# Designing a minibinder for a Shimazuella lipoprotein

The target is a cell-wall binding lipoprotein from Shimazuella, or possibly one domain of it.

Target sequence: MKKGIWFSAFILFLLVGCSTAQDMYTASYLSDKIQIELDKAQAQRKNQMEVEKILAADPNMTDKKKIDQALADFNRLDTQIIPVYEKTMKQVQISVHSLNQQLTKVKSADVKQLSQNTIQSFQKMLTAELAYIENAKRSSKLQKRYFTILQKGQIPTDAAIDQINQDITTSSDVFTQLNASIDEFNKHWEKLVQKAGQELQQ

The site is mostly helical, spanning parts of target R45 to T62 and Y132 to D183. The 72-residue binder meets it with helix 2, helix 3 and the loop between them.

Starting binder: SFEELIKEAEKLIEEVKKEEGLSDGIKKLLKKAEEAVEKAKKEGKRLGSEFIIKQVITWLKLLLASLEAQKR

The two are predicted to dock like this:
């Protein structure tokens, strides 16, 4: 749980943005803008958890009612949960790209480098999250196919088994990349937040 | 618990190994399941570790159900 909540580095800077007379592109200002996008991404934690819950459902293969429920859950995942999750993450991705373009306006070399490192690592983390969403789509489609095969008293084809093997590998790779991108982002984010805190003390 | 999930995955791997006439694809699946379990045991709990093991358990349970249905 400790490392699985990458948004736990969100430090409340509610008061930072109140003093802007000369400091348009300070560490405080940029960290506030980044925090807004992190909050939007973190709000998707509930949808991410629902994706994991549905895709890791405990299959009761002897109970048709349970199989029907699993298929309905996969359909709800595909039509309701994943589209909202993906749309929001893509919106955040666009907003973070816009922040990256604003870095040309940063005058302080230290603030520019800290903000660039934080924004670029945030972009990598968003790319990894979207790759996870694409993997979830593939896994949902694959599980729906397999549960349908099972309902008909059939066995999966060699092609279906190959897709299952690919799913295990791809899922492992996606979490490896996501973990690495979260670790990288947190290191840069902590430095920018420290800089913003130093600004407030002055 | 994470440890209980690993033990369940190991049990299911052994159950599938007891089935006769396993295809090359299923043997590959067993190898990947064993690799996932070994990675989890070596590295401990990381983001996604529980999910990966639960996915392996799900696939092995679905496979066993299919093999049992075929025996009819």
């Amino acid at each position: 749980m400790k490392k699985g909540i990458w948004f736990s580095a969100f430090i409340l800077f509610l008061l930072v943005g109140c003093s802007t007379a000369q400091d348009m592109y300070t560490a405080s200002y940029l960290s506030d803008k980044i925090q807004i996008e992190l909050d939007k991404a973190q709000a998707q934690r509930k949808n991410q958890m629902e994706v994991e819950k549905i895709l890791a459902a405990d299959p009761n293969m002897t109970d048709k009612k349970k199989i029907d429920q699993a298929l309905a859950d996969f359909n709800r995942l595909d039509t309701q949960i994943i589209p909202v999750y993906e749309k929001t993450m893509k919106q955040v991705q666009i907003s973070v790209h816009s922040l990256n373009q604003q870095l040309t306006k940063v005058k302080s070399a230290d603030v520019k480098q800290l903000s660039q490192n934080t924004i670029q690592s945030f972009q990598k983390m968003l790319t990894a999250e979207l790759a996870y969403i694409e993997n979830a789509k593939r896994s949902s489609k694959l599980q729906k196919r397999y549960f349908t095969i099972l309902q008909k008293g059939q066995i999966p084809t060699d092609a279906a088994i190959d897709q299952i093997n690919q799913d295990i590998t791809t899922s492992s790779d996606v979490f490896t990349q996501l973990n690495a991108s979260i670790d990288e982002f947190n290191k840069h984010w902590e430095k920018l937040v420290q800089k913003a805190g130093q600004e407030l003390q002055q | 618990s994470f440890e209980e999930l690993i033990k369940e995955a190991e049990k299911l791997i052994e159950e599938v190994k007891k089935e006769e006439g396993l295809s090359d694809g299923i043997k590959k699946l067993l190898k990947k399941a064993e690799e996932a379990v070994e990675k989890a045991k070596k590295e401990g709990k990381r983001l996604g570790s529980e999910f990966i093991i639960k996915q392996v358990i799900t696939w092995l349970k679905l496979l066993l159900a299919s093999l049992e249905a075929q025996k009819r």

Every structure and outcome here is a computed prediction, not a laboratory measurement. Each round makes substitutions in the current lead, the best binder so far.

## Round 1

Problem: Q55 in helix 3 hydrogen-bonds to the backbone of target L55. Does Q55G compromise predicted binding?

Solution: Yes, and the lead stands. G55 has no steady contact, and binder A65 loses target L150. Glycine may leave a gap or loosen the helix.

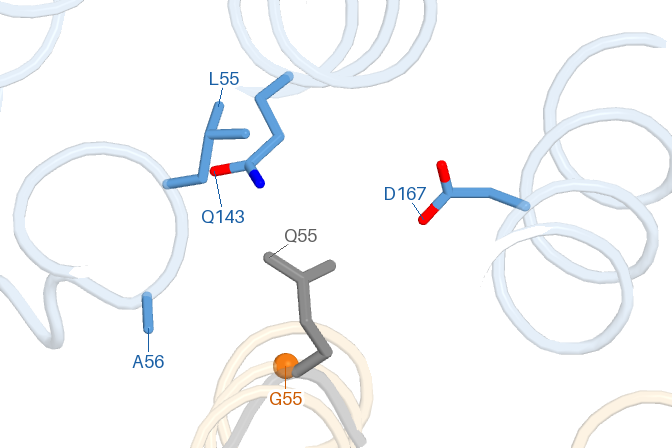
Q55G near target L55, A56, Q143 and D167, with the old side chain gray, the new orange and target residues blue. Throughout, dashed lines are the polar contacts of just the one model drawn; the text counts only contacts that most of the models share.

## Round 2

Problem: L29 in helix 2 meets target I164 and N165. In helix 3, A65 touches target M61 and L150, while A69 has no steady partner. Which ranks higher, L29V+A65V+A69Q or the current lead?

Solution: The variant is predicted to bind more strongly and becomes the lead. Both valines keep their partners, while Q69 hydrogen-bonds to target L150's backbone and touches target G153. Its longer reach may help, but no substitution is tested alone.

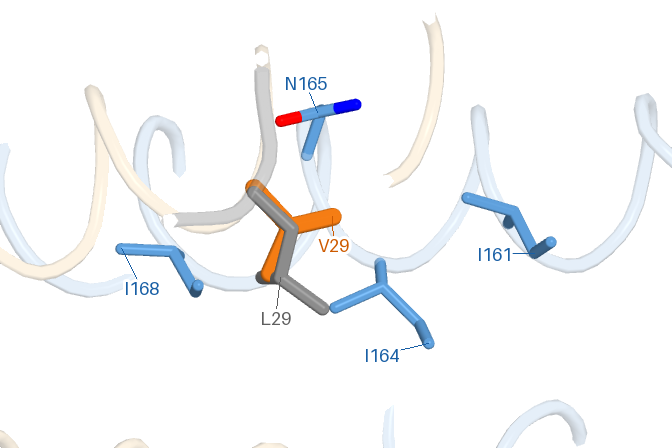
L29V beside target I161, I164, N165 and I168.

## Round 3

Problem: V29 touches target I164 and N165, and loop residue L47 rests on target F175 and L178. In helix 3, L63 grazes target Y146 and I164, and Q70 meets target I155. Is V29I+L47Y+L63A+Q70K beneficial, detrimental or neutral?

Solution: Strongly detrimental in the prediction, so the lead stays. No reliable binding arrangement emerges, leaving no contacts to explain why.

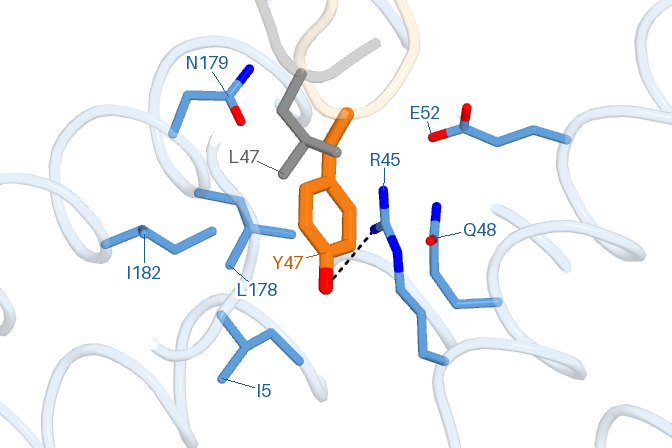
L47Y near target R45, Q48, L178 and I182.

## Round 4

Problem: In helix 3, V56 grazes target I168, L62 lies against target M61, Y146, F147 and L150, and L63 brushes target Y146 and I164. Does V56I+L62Y+L63R compromise binding?

Solution: Yes, predicted binding falls sharply, and the variant is dropped. The binder shifts: Y62 meets target N60 and I161, R63 forms a salt bridge with target D162, and I56 still grazes its partner. Added polar groups may suit the original hydrophobic patch poorly.

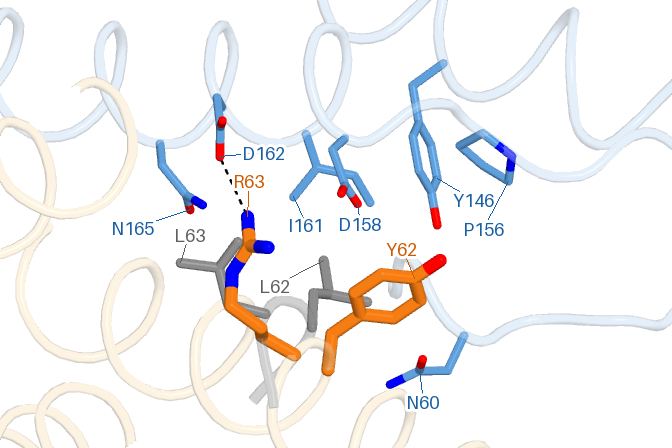
L62Y+L63R, with the binders superimposed, near target N60, Y146, I161 and D162.

## Round 5

Problem: Q69 bonds to target L150's backbone and touches target G153. Which ranks higher, Q69N or the current lead?

Solution: Neither; they look equivalent in the prediction, and Q69 stays. The shorter N69 only brushes target L150, suggesting that the hydrogen bond is dispensable.

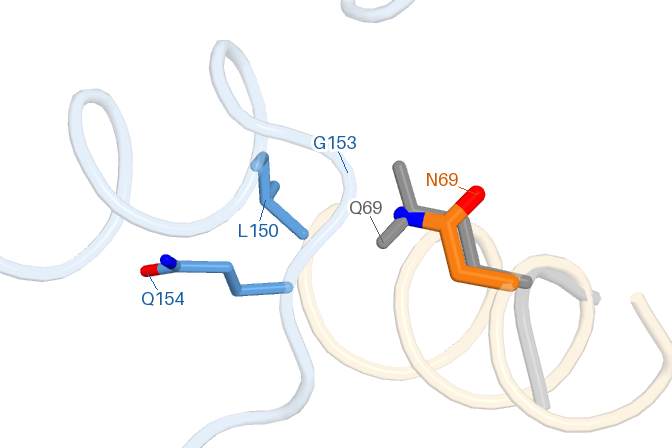
Q69N beside target L150, G153 and Q154.

## Round 6

Problem: T58 in helix 3 lightly touches target D58, M61 and Q143. Is T58V beneficial, detrimental or neutral?

Solution: Beneficial, as modelled, and it joins the lead. V58 rests against target A56 and P59, and binder K61 and L62 also reach that proline. Exchanging a hydroxyl for a methyl probably suits these nonpolar neighbors while adding little bulk.

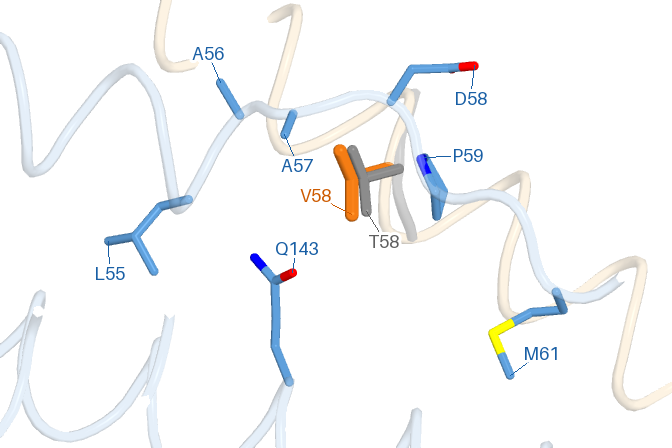
T58V among target A56, D58, P59, M61 and Q143.

## Round 7

Problem: Loop residue S23 grazes target I161, which I26 in helix 2 also contacts. F51 in helix 3 sits against target E52, L55, A56 and F175, and V58 against target A56 and P59. Does S23D+I26V+F51Y+V58A compromise binding?

Solution: Yes, predicted binding is far weaker, and the lead holds. D23 and V26 lack steady contacts, Y51 keeps its partners, and A58 retains only target P59. Lost packing or a buried tyrosine hydroxyl could be responsible.

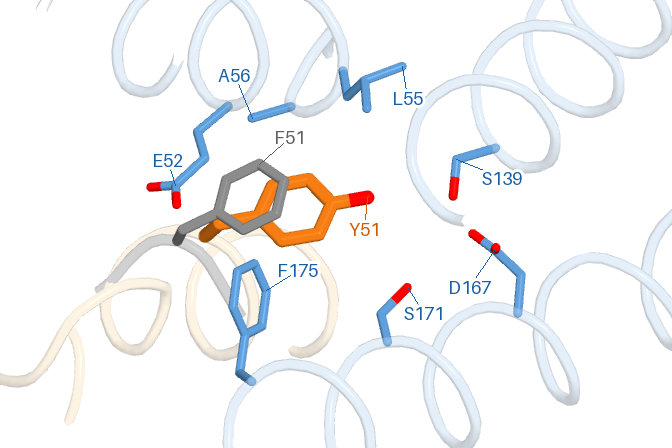
F51Y among target E52, L55, A56 and F175.

## Round 8

Problem: Loop residue R46 touches target N179 and forms a salt bridge with target D183. I26, F51 and V58 sit as before. Which ranks higher, I26T+R46E+F51L+V58L or the current lead?

Solution: The lead is predicted to bind far more strongly and stays. T26 only grazes target I161, and E46 bonds to target N179 but nears the like-charged target D183. L51 trades target L55 and A56 for Y132, while L58 moves to target Q143. Repulsion and altered packing may both contribute.

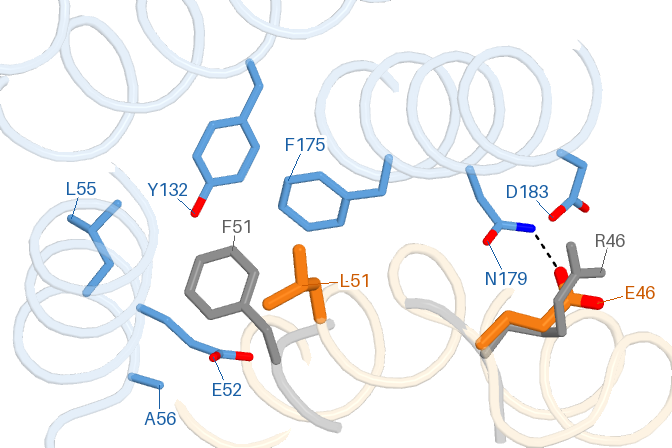
R46E+F51L near target E52, Y132, F175, N179 and D183.

## Round 9

Problem: K32 in helix 2 touches target N165 and I168. In helix 3, V65 meets target M61 and L150, and S66 meets target P156. Is K32S+V65F+S66V beneficial, detrimental or neutral?

Solution: Neutral by prediction, so nothing carries forward. S32 hydrogen-bonds to target N165, F65 adds target T62 and I155, and V66 keeps its partner. Binder L62 loses target P59 and L150, perhaps cancelling the gains.

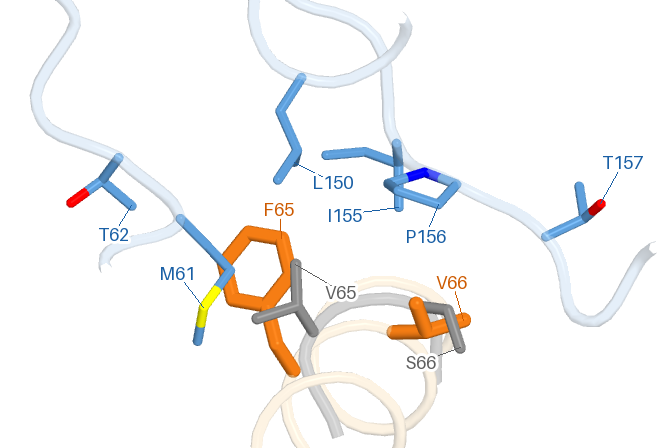
V65F+S66V near target M61, T62, L150, I155 and P156.

## Round 10

Problem: K54 in helix 3 leans on target A56. Does K54F compromise binding?

Solution: Yes, modelled binding weakens, and K54 stays. F54 gains no partner beyond target A56, while binder F51 loses that contact. The ring may crowd its neighbor.

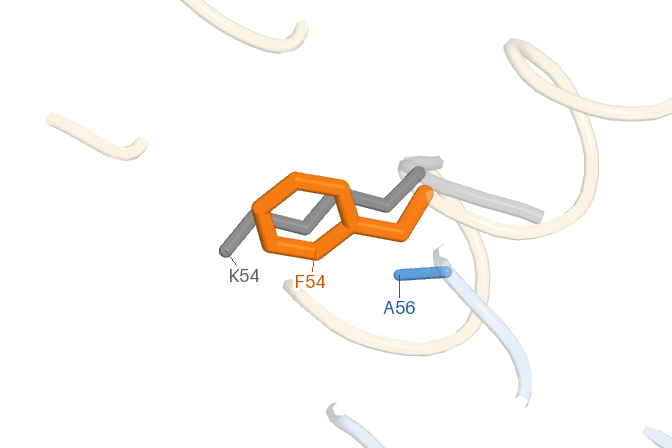
K54F beside target A56.

## Round 11

Problem: Q55 now hydrogen-bonds to target S139 and S171. Which ranks higher, Q55E or the current lead?

Solution: Neither has a predicted edge, so Q55 remains. The similarly shaped E55 keeps both bonds, which may explain why its charge is tolerated near target D167.

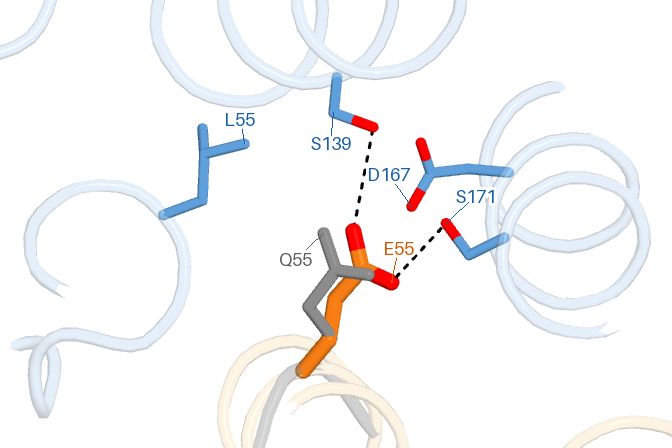
Q55E near target L55, S139, D167 and S171.

## Round 12

Problem: W59 in helix 3 contacts target L142, Q143, Y146 and I164 and hydrogen-bonds to target D167. Is W59V beneficial, detrimental or neutral?

Solution: Severely detrimental, as computed, so W59 stays. V59 reaches only target I164 and I168, and the binder shifts, losing contacts at its own I26, V29 and L47. The large indole probably anchors the whole arrangement.

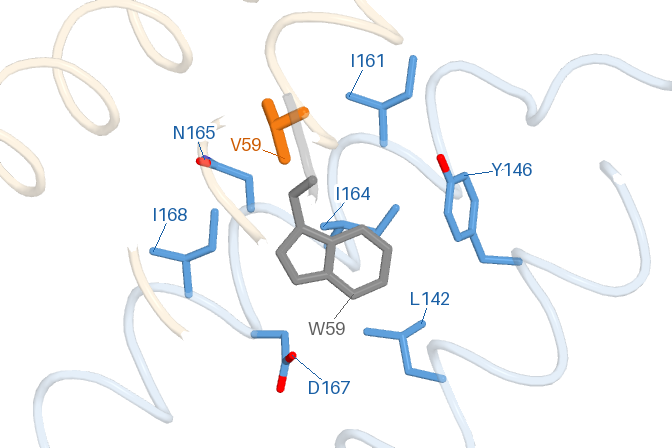
W59V among target L142, Y146, I164, D167 and I168.

## Round 13

Problem: R46 pairs with target D183 and touches target N179. Does R46Q compromise binding?

Solution: No, predicted binding is about the same, and the lead is unchanged. Q46 merely brushes target N179. The salt bridge seems to add little, perhaps because water competes for both charges.

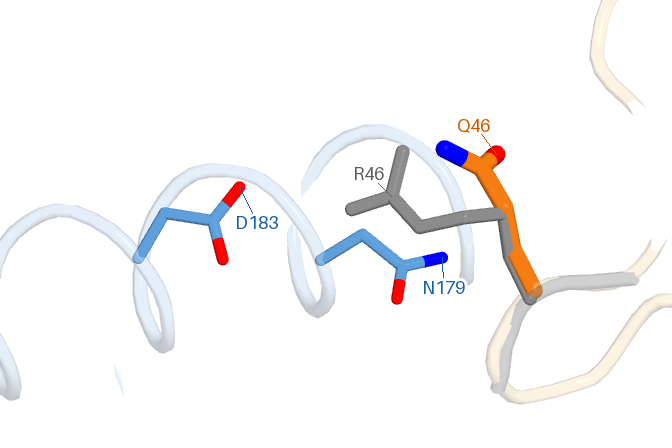
R46Q beside target N179 and D183.

## Round 14

Problem: In helix 2, K28 grazes target N165, and K39 bonds to target S172 and T176. L62 contacts target P59, M61, F147 and L150, and L63 meets target I164. Which ranks higher, K28N+K39L+L62Q+L63Y or the current lead?

Solution: The lead stays, by a wide predicted margin. The variant cannot be placed reliably, so lost hydrophobic packing or hydrogen bonds are only guesses at the cause.

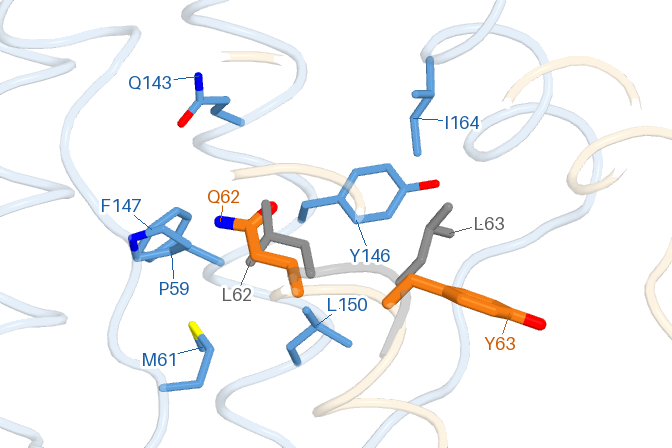
L62Q+L63Y, with the binders superimposed, near target M61, Y146, F147, L150 and I164.

## Round 15

Problem: I26 rests on target I161. Is I26V beneficial, detrimental or neutral?

Solution: Neutral in the model, and I26 is retained. V26 still reaches target I161, so the loss in round 7 probably depends on the other substitutions.

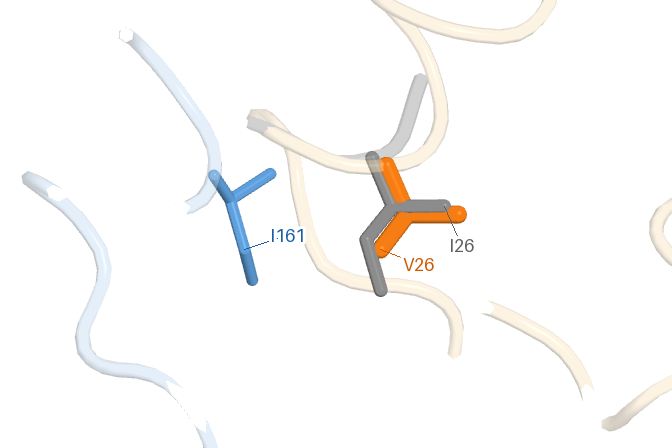
I26V beside target I161.

## Round 16

Problem: A36 in helix 2 grazes target I168. In helix 3, I52 touches target S171 and F175, Q55 bonds to target S139 and S171, and L62 meets target P59, M61, F147 and L150. Does A36I+I52V+Q55L+L62F compromise binding?

Solution: It doesn't; predicted binding strengthens, and the variant takes the lead. I36 packs against target I168 and S172, V52 meets target S172, and binder L55 makes only light contacts. F62 spans target M61, Y146, F147, L150, P156 and I164. Fuller hydrophobic packing plausibly outweighs the lost hydrogen bonds, though no single substitution can be credited.

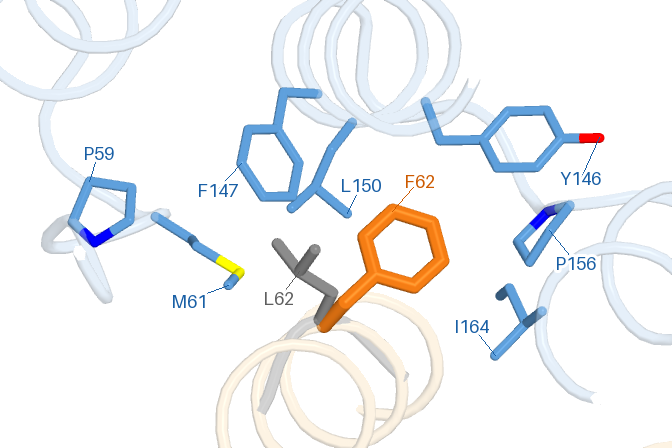
L62F among target M61, Y146, F147, L150, P156 and I164.

## What this target wants

The best design comes from round 16. It carries L29V+A36I+I52V+Q55L+T58V+L62F+A65V+A69Q and is predicted to bind far better than the start, with a confidently modelled interface.

Final binder: SFEELIKEAEKLIEEVKKEEGLSDGIKKVLKKAEEIVEKAKKEGKRLGSEFVIKLVIVWLKFLLVSLEQQKR

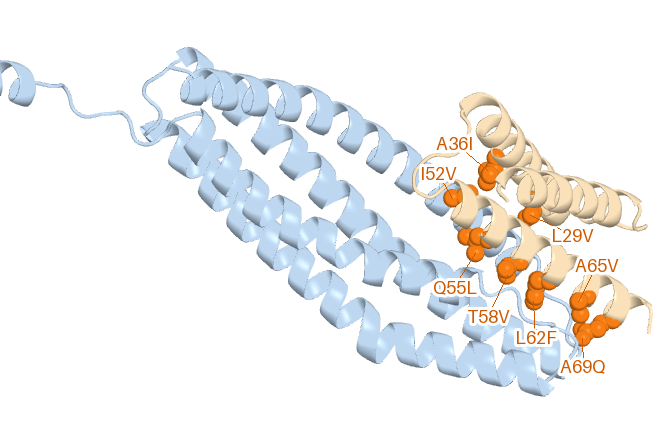
The final complex, with the target pale blue, the binder pale orange and side chains changed from the start as orange spheres.

The predictions favor a closely fitting hydrophobic face on binder helix 3. Single substitutions support tryptophan at 59, against target L142, Y146 and I164, and valine at 58, beside target A56. Combined substitutions and contacts suggest phenylalanine at binder positions 51 and 62, backed by aliphatic side chains at 29, 36, 47 and 65.

The binder's polar contacts look more flexible: 46 accepts glutamine, 69 asparagine, and 55 glutamate or, in combination, leucine.

The predictions disfavor glycine at binder position 55, phenylalanine at 54 and shrinking 59 to valine. Every variant that replaces binder F51 or L63, or puts a polar group at 62, also fares far worse, though always alongside other substitutions.